Redesigning a Minibinder Against a Lysobacter Protein

The starting design was a 94-residue minibinder that sat with its third and fourth helices against a Lysobacter protein, or possibly one domain of it, known as "NODE_7, whole genome shotgun sequence".

Target sequence: MKRQASNSHNPADDLDALSEALGALQSREDVRAFLLDLCTPAELEAMTGRWRVVPLLLQGIPYREIHSRTQVSVTTIGRVARTIDHGAGGYAAAIRHTDPELHPGDA

Starting binder sequence: GKEEIIESLKDIRDRVLKIIKRSKKLDKDPAIKEQYKKELQENHNKLIAEAEAGLLSEDEFEVKFEDLKEMADDIAHQLDEEDKKEVLEILAEN

The two are predicted to dock like this:
Amino acid sequence: MKRQASNSHNPADDLDALSEALGALQSREDVRAFLLDLCTPAELEAMTGRWRVVPLLLQGIPYREIHSRTQVSVTTIGRVARTIDHGAGGYAAAIRHTDPELHPGDA
Amino acid sequence: GKEEIIESLKDIRDRVLKIIKRSKKLDKDPAIKEQYKKELQENHNKLIAEAEAGLLSEDEFEVKFEDLKEMADDIAHQLDEEDKKEVLEILAEN
């Protein structure tokens, strides 16, 4: 996430506003369109790469095999693993909806 | 400027690579250690070459530089606490 100077809002309020917009979308098609409008191609590639790694890590697949299958760098895979364990919980929340068999317990 | 960022990339690449090479924690999985060395070196060298060739806008260069600092930070979190601290100090200097 890029930092910006804001004359009217602090960064936490800006994140809350973006989160509200994203959470208000009613369909996968609208979420896809929003991400396409919001992000550059490079930003989308980085974000989708990180997401592809999450279910593989939760399945216990070794980093080198994940790298081989996805072409996501081992450095990024390590970061995603750290975020699953010590992040804000967003990956787990998303997995409960997309791949509930990987994380059935927190529902 | 651009020249300062290129020197920062070279400093980060060289000093962090030395720390990775000597890491006993990463020796527990030598193949992963080699992959970290490869990723650090290749990505820093590529960005340096692109910048020296004039292939990047100022905004593109800044974004990619911050991405590589994040890469080094991510690697630091795979090291023992002493090596991690050293990498983070290198990043703060740059």

On binder helix 3, A31 and I32 lay against target R64, while I32, Q35 and Y36 gathered around target V74. Binder E39 hydrogen-bonded to the target where a loop carrying S73 ran into a helix at V74 and T75. On binder helix 4, M71 and I75 covered target T75, and E70, D74 and H77 faced the target's arginines R79 and R82.

All structures and changes in binding described here came from computation, not from measurement. Each step made one swap in the running best, and a swap was carried forward only if it was predicted to improve binding.

Step 1. The swap E39->L replaced a glutamate that lay against target S73 and V74 and hydrogen-bonded to the V74 and T75 backbone and the T75 side chain. The predicted effect on affinity was severely detrimental, and the starting design stayed. The variant could not be placed reliably on the target. Leucine has no side-chain atom that accepts hydrogen bonds, so it probably left these polar groups without a partner.

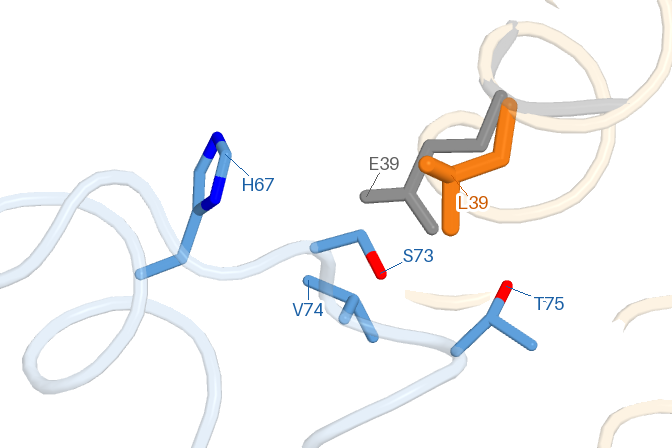
E39->L laid onto the earlier design's pose, with the old side chain in gray, the new one in orange and target H67, S73, V74 and T75 in blue. In every panel, a dashed line is a polar contact in that particular model; only those that persist from model to model count as bonds in the text.

Step 2. On helix 4, M71->V shortened a side chain that rested on target T75. Against the target, this form was predicted to perform worse than the running best, and it was dropped. Valine only grazed the threonine. Being short and branched close to the backbone, it likely could not span the gap as methionine had.

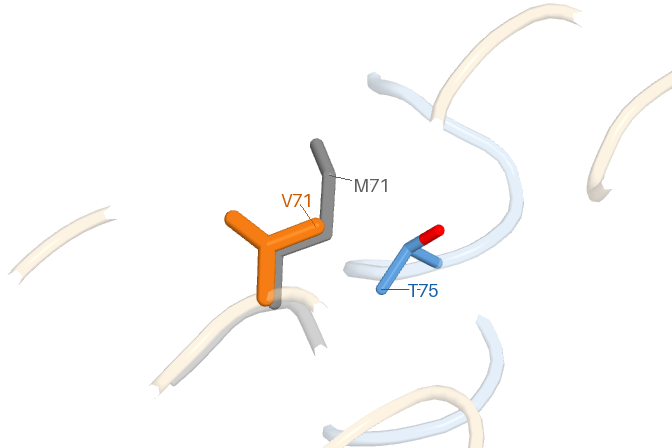
M71->V beside target T75.

Step 3. E39->S put a small hydroxyl side chain in place of the glutamate bonded to target V74 and T75. What the swap did, in the model, was reduce binding sharply, so glutamate remained. No trustworthy bound arrangement emerged. Serine can form hydrogen bonds, but it presumably lacked the reach and the charge to take over these.

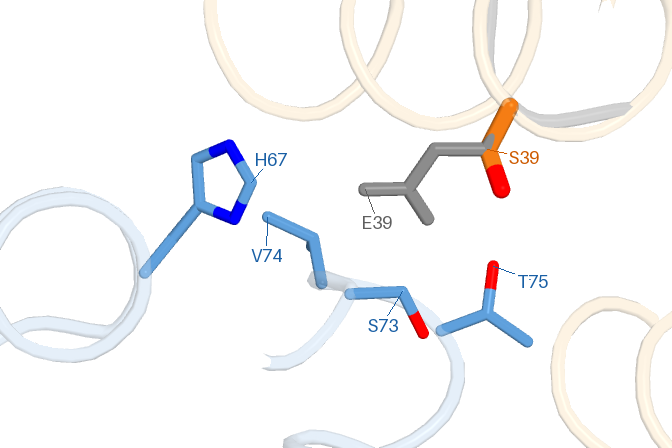
E39->S overlaid on the earlier design's pose, with target H67, S73, V74 and T75.

Step 4. A31->L enlarged a helix 3 alanine that touched target R64. In terms of predicted binding, it left the binder about on par with the running best, and it was not kept. Leucine lay against the same arginine and found no new partner, while binder Q35 lost its hydrogen bond to target H67. The added bulk apparently bought little useful contact.

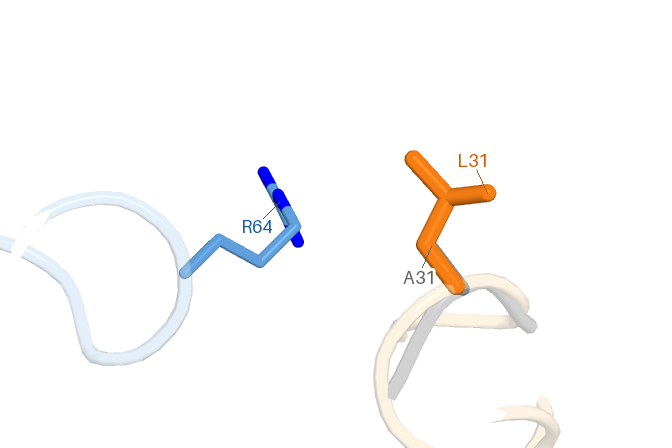
A31->L next to target R64.

Step 5. E39->D kept the carboxylate that bonded to target V74 and T75 but shortened its tether by one carbon. With this swap, predicted binding weakened greatly, and the variant was discarded. Its position on the target was uncertain. Negative charge alone seemed insufficient, which suggested that the carboxylate needed glutamate's full length to meet its partners.

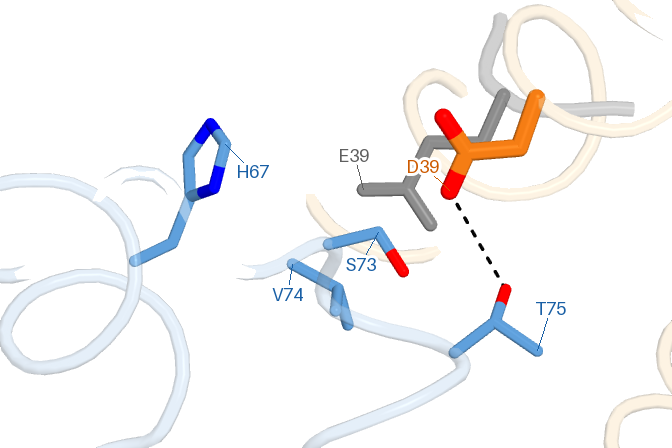
E39->D with target H67, S73, V74 and T75.

Step 6. A31->W set a large aromatic ring where alanine had touched target R64. The expected effect on affinity was beneficial, and the variant became the running best. Tryptophan spread across target R64, H67 and V74, although binder I32 lost its contacts with target R64 and V74 and binder Q35 its bond to target H67. The broad, flat ring probably repaid those losses by covering surface that neither alanine nor leucine had reached.

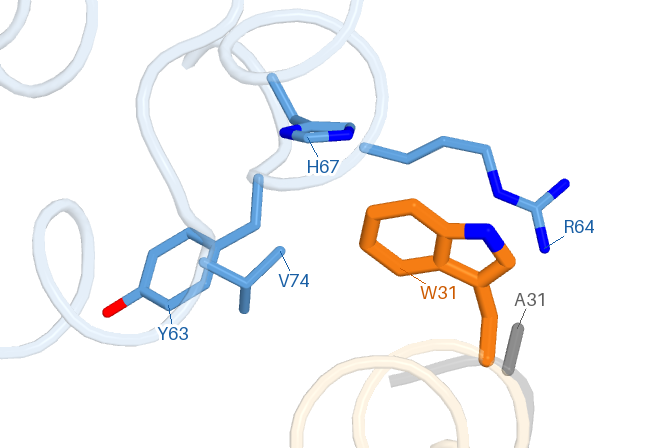
A31->W among target Y63, R64, H67 and V74.

Step 7. H77->D introduced an acid in place of the helix 4 histidine that leaned on target R82. Against the target, the modelled H77->D form performed worse than the running best and was set aside. Aspartate formed a salt bridge with the arginine, but the packing was gone. An ion pair must compete with water, and here it may have been worth less than a ring lying against the arginine.

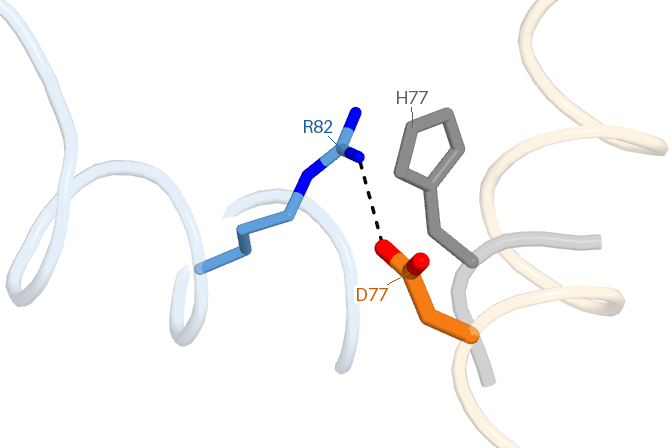
H77->D facing target R82.

Step 8. P30->E changed a helix 3 proline that had no lasting contact with the target. What it did, basically, was leave predicted binding as it was, so proline stayed. Glutamate found no consistent partner either, and the position seemed to lie outside the working interface.

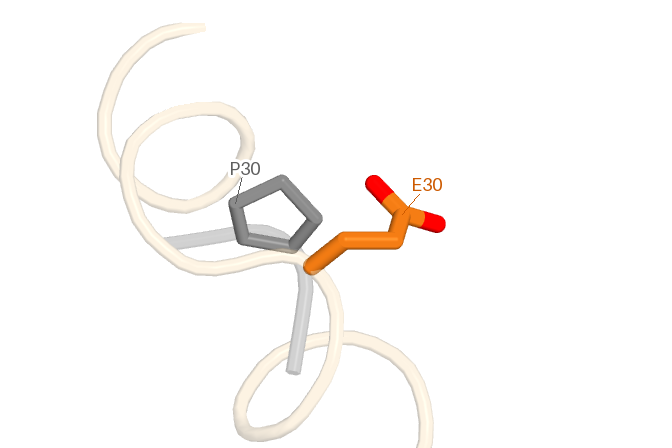
P30->E, with no target residue near enough to be drawn.

Step 9. E39->K reversed the charge of the residue hydrogen-bonded to target V74 and T75. In terms of computed binding, the swap made the binder far inferior to the running best, and it was rejected. The model gave no dependable placement for it. Lysine is long, but its amine donates hydrogen bonds where the target appeared to require an acceptor.

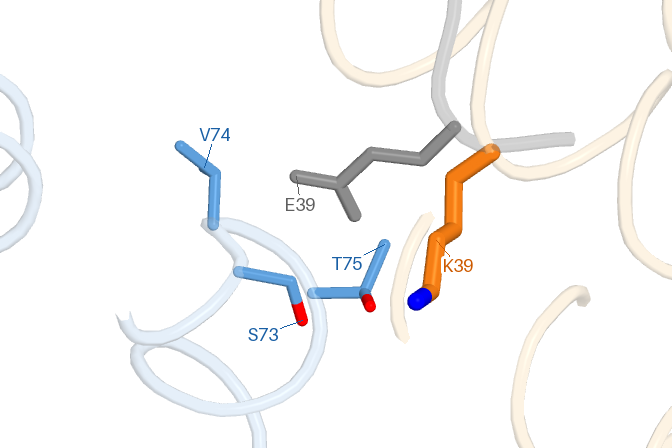
E39->K near target S73, V74 and T75.

Step 10. Y36->L exchanged a helix 3 tyrosine, which lay over target V74 and T75, for a smaller aliphatic residue. With Y36->L, predicted binding improved, and the swap joined W31 in the running best. Leucine touched the same target residues, so the contacts did not explain the gain. A compact side chain may simply have fitted the space more easily than an aromatic ring.

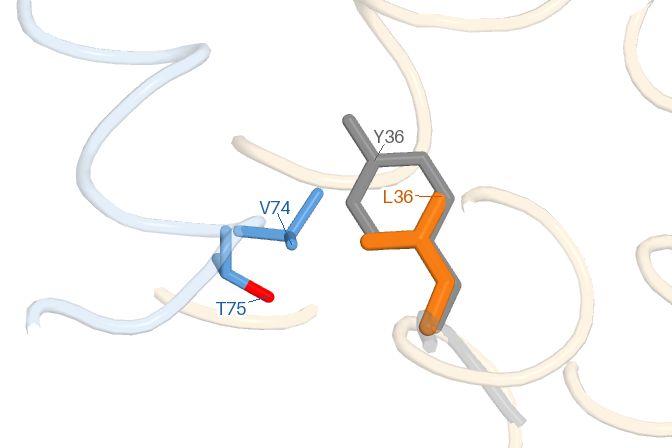
Y36->L beside target V74 and T75.

Step 11. H77->Y substituted a phenol ring for the imidazole resting on target R82. Essentially no effect on affinity was expected, and histidine was retained. Tyrosine also lay against the arginine, which suggested that either ring could supply the packing that aspartate had not.

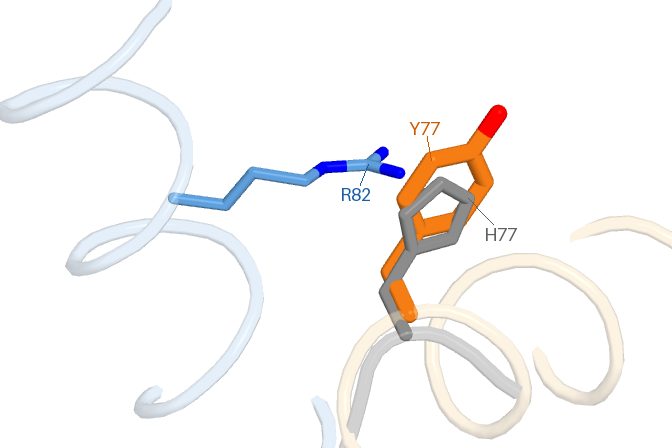
H77->Y alongside target R82.

Step 12. Q78->F replaced a helix 4 glutamine that, in the running best, hydrogen-bonded to the backbone of target V74. Against the target, this form was predicted to perform better than the running best, and it took that place. Phenylalanine settled on target Y63, V74 and G78. Binder W31 gained contact with target Y63 and binder E39 with target T75, while binder I32 drew away from target Y63 and binder L36 from target V74 and T75. Glycine has no side chain, so target G78 probably left a shallow hollow that the ring could fill.

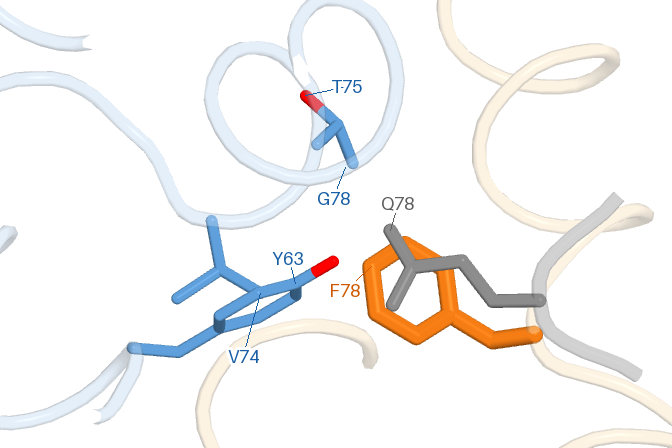
Q78->F with target Y63, V74, T75 and G78.

Step 13. L36->F restored an aromatic ring where leucine now only brushed target V74 and T75. What the swap did was reduce predicted binding, so leucine stayed. Phenylalanine pressed on both residues and binder I32 regained target V74, but binder W31 lost target Y63 and binder F78 lost target V74. The ring likely crowded its more valuable neighbours, in keeping with the earlier gain from removing tyrosine.

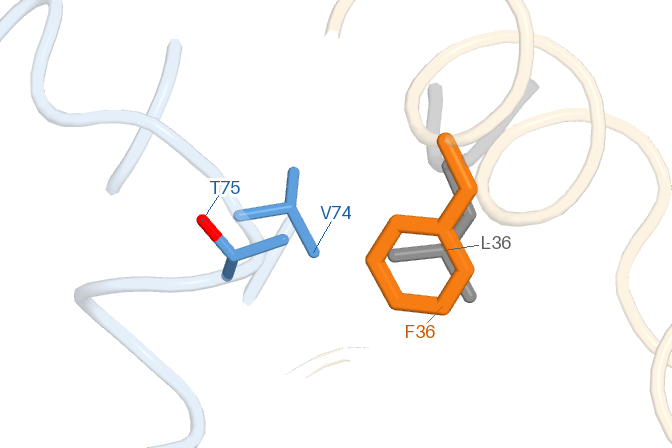
L36->F next to target V74 and T75.

Step 14. F78->R put a long, charged side chain in place of the ring covering target Y63, V74 and G78. In terms of binding the target, it was predicted to make the binder inferior to the running best, and it was not adopted. Arginine made only glancing contact with target Y63 and G78. Binder E39 shifted its packing from target T75 to V74, and binder D74 also slipped off target T75. This largely nonpolar patch presumably suited a hydrophobic ring better than either arginine or glutamine.

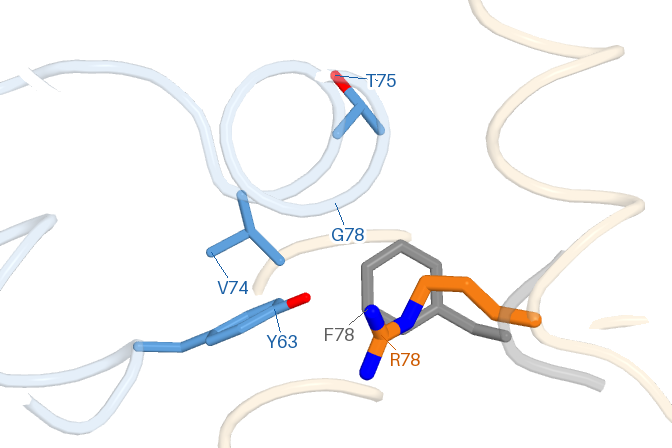
F78->R among target Y63, V74, T75 and G78.

Step 15. I75->V trimmed a helix 4 isoleucine that by now scarcely reached target T75. With this swap, modelled binding held steady, and the running best was unchanged. Valine's contact was just as faint, so the missing methyl group had probably contributed little.

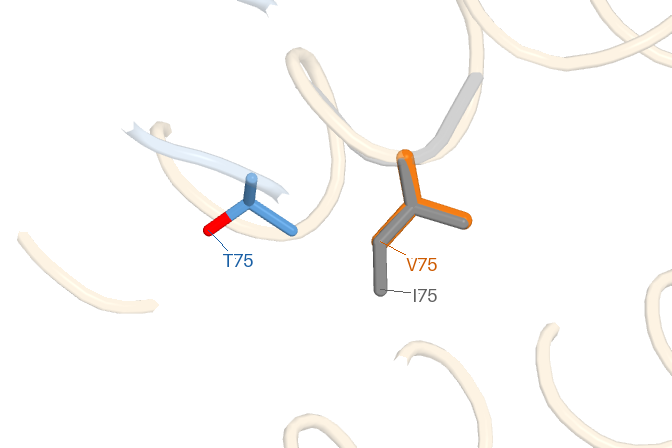
I75->V near target T75.

Step 16. I75->L moved the branch point of the same isoleucine at the fringe of target T75. No appreciable effect on affinity was predicted, and isoleucine again remained. Leucine merely skimmed the threonine too. The position seemed indifferent to the choice among these aliphatic shapes.

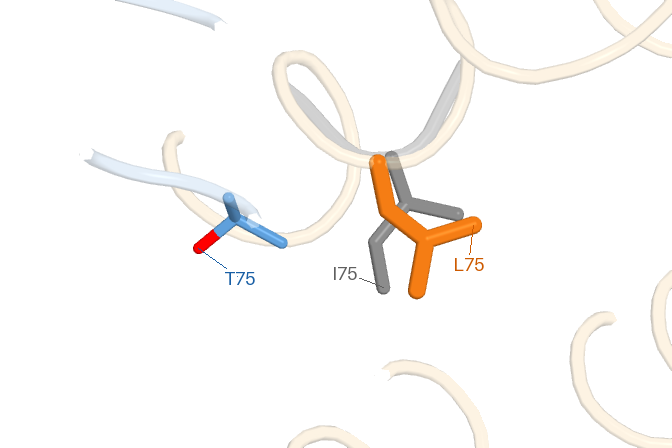
I75->L beside target T75.

Step 17. M71->Q replaced the methionine on target T75 with a polar side chain of similar length. Against the target, the computed M71->Q form performed on a par with the running best, and it was not carried forward. Glutamine kept the contact, although binder E39 and D74 stopped packing against target T75 and E39 leaned on target V74 instead. Taken with the valine result, this suggested that reach mattered more here than hydrophobicity.

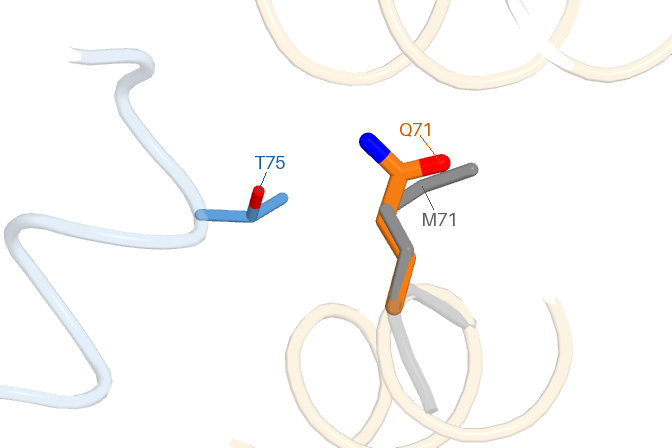
M71->Q with target T75.

Step 18. H77->W placed a double ring where histidine met target R82. What it did, according to the prediction, was leave binding about as it was, and histidine stayed. Like tyrosine, tryptophan lay on the arginine and reached nothing further, so its extra area apparently went unused.

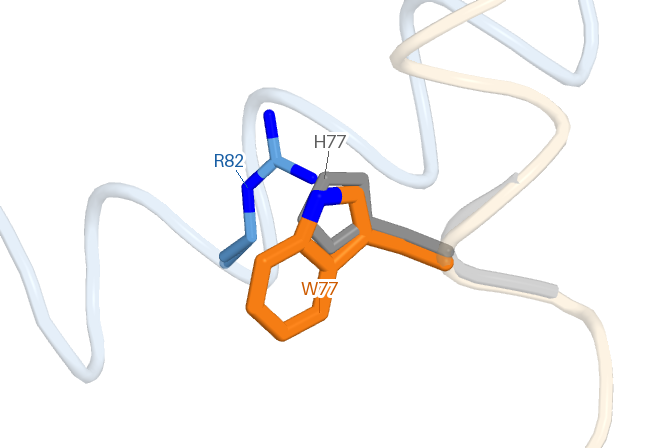
H77->W facing target R82.

Step 19. D74->P removed a helix 4 aspartate that lay against target T75 and R79 and formed salt bridges with target R79 and R82. In terms of expected binding, the swap made the binder far inferior to the running best, and it was discarded. Proline still touched target T75 and R79, but the salt bridges vanished. Binder H77 lost target R82, and helix 3 rearranged its contacts, with binder W31 leaving target Y63. Proline both removes the charge and tends to distort a helix, and this swap could not separate those likely causes.

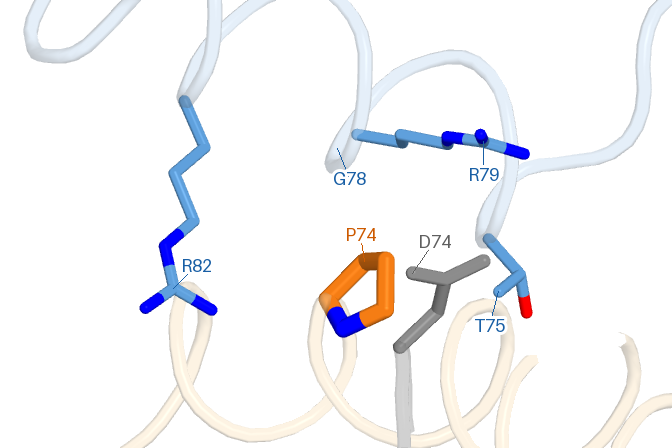
D74->P with target T75, G78, R79 and R82.

The best design overall was the one reached at step 12, carrying A31->W/Y36->L/Q78->F. It was predicted to bind far better than the starting design, and its interface was modelled with confidence.

Final binder sequence: GKEEIIESLKDIRDRVLKIIKRSKKLDKDPWIKEQLKKELQENHNKLIAEAEAGLLSEDEFEVKFEDLKEMADDIAHFLDEEDKKEVLEILAEN

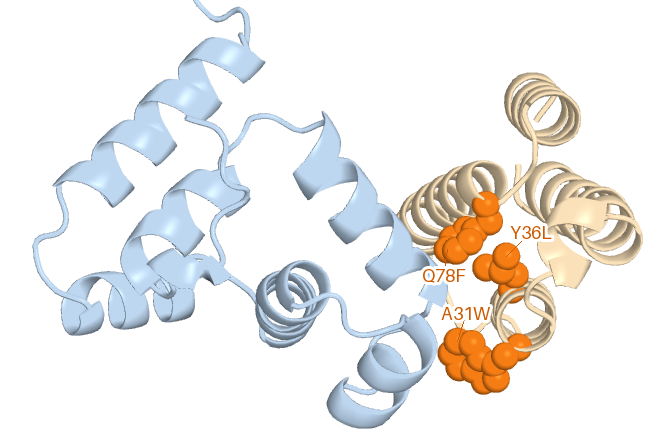
The whole final complex, with the target in pale blue, the binder in pale orange and the side chains that differ from the start as orange spheres.

The predictions favored a binder that combined polar anchors with well-placed aromatic rings. Binder position 39 called for glutamate, which in the final design hydrogen-bonded to the backbone of target V74 and to target T75. Shorter, nonpolar and positive replacements all carried large predicted costs. Binder D74 paired with target R79 and R82, and the untested binder E70 also paired with R79. Tryptophan was favored at binder position 31, over target Y63, R64, H67 and V74, and phenylalanine at binder position 78, over target Y63, V74 and G78.

Among the binder's supporting positions, the predictions favored leucine at 36, a long side chain such as methionine or glutamine at 71, and a ring at 77, while 30 and 75 tolerated the swaps tried. They argued against an aromatic ring at 36, valine at 71, proline at 74 and arginine at 78, and against aspartate at 77, even though it offered a salt bridge to target R82.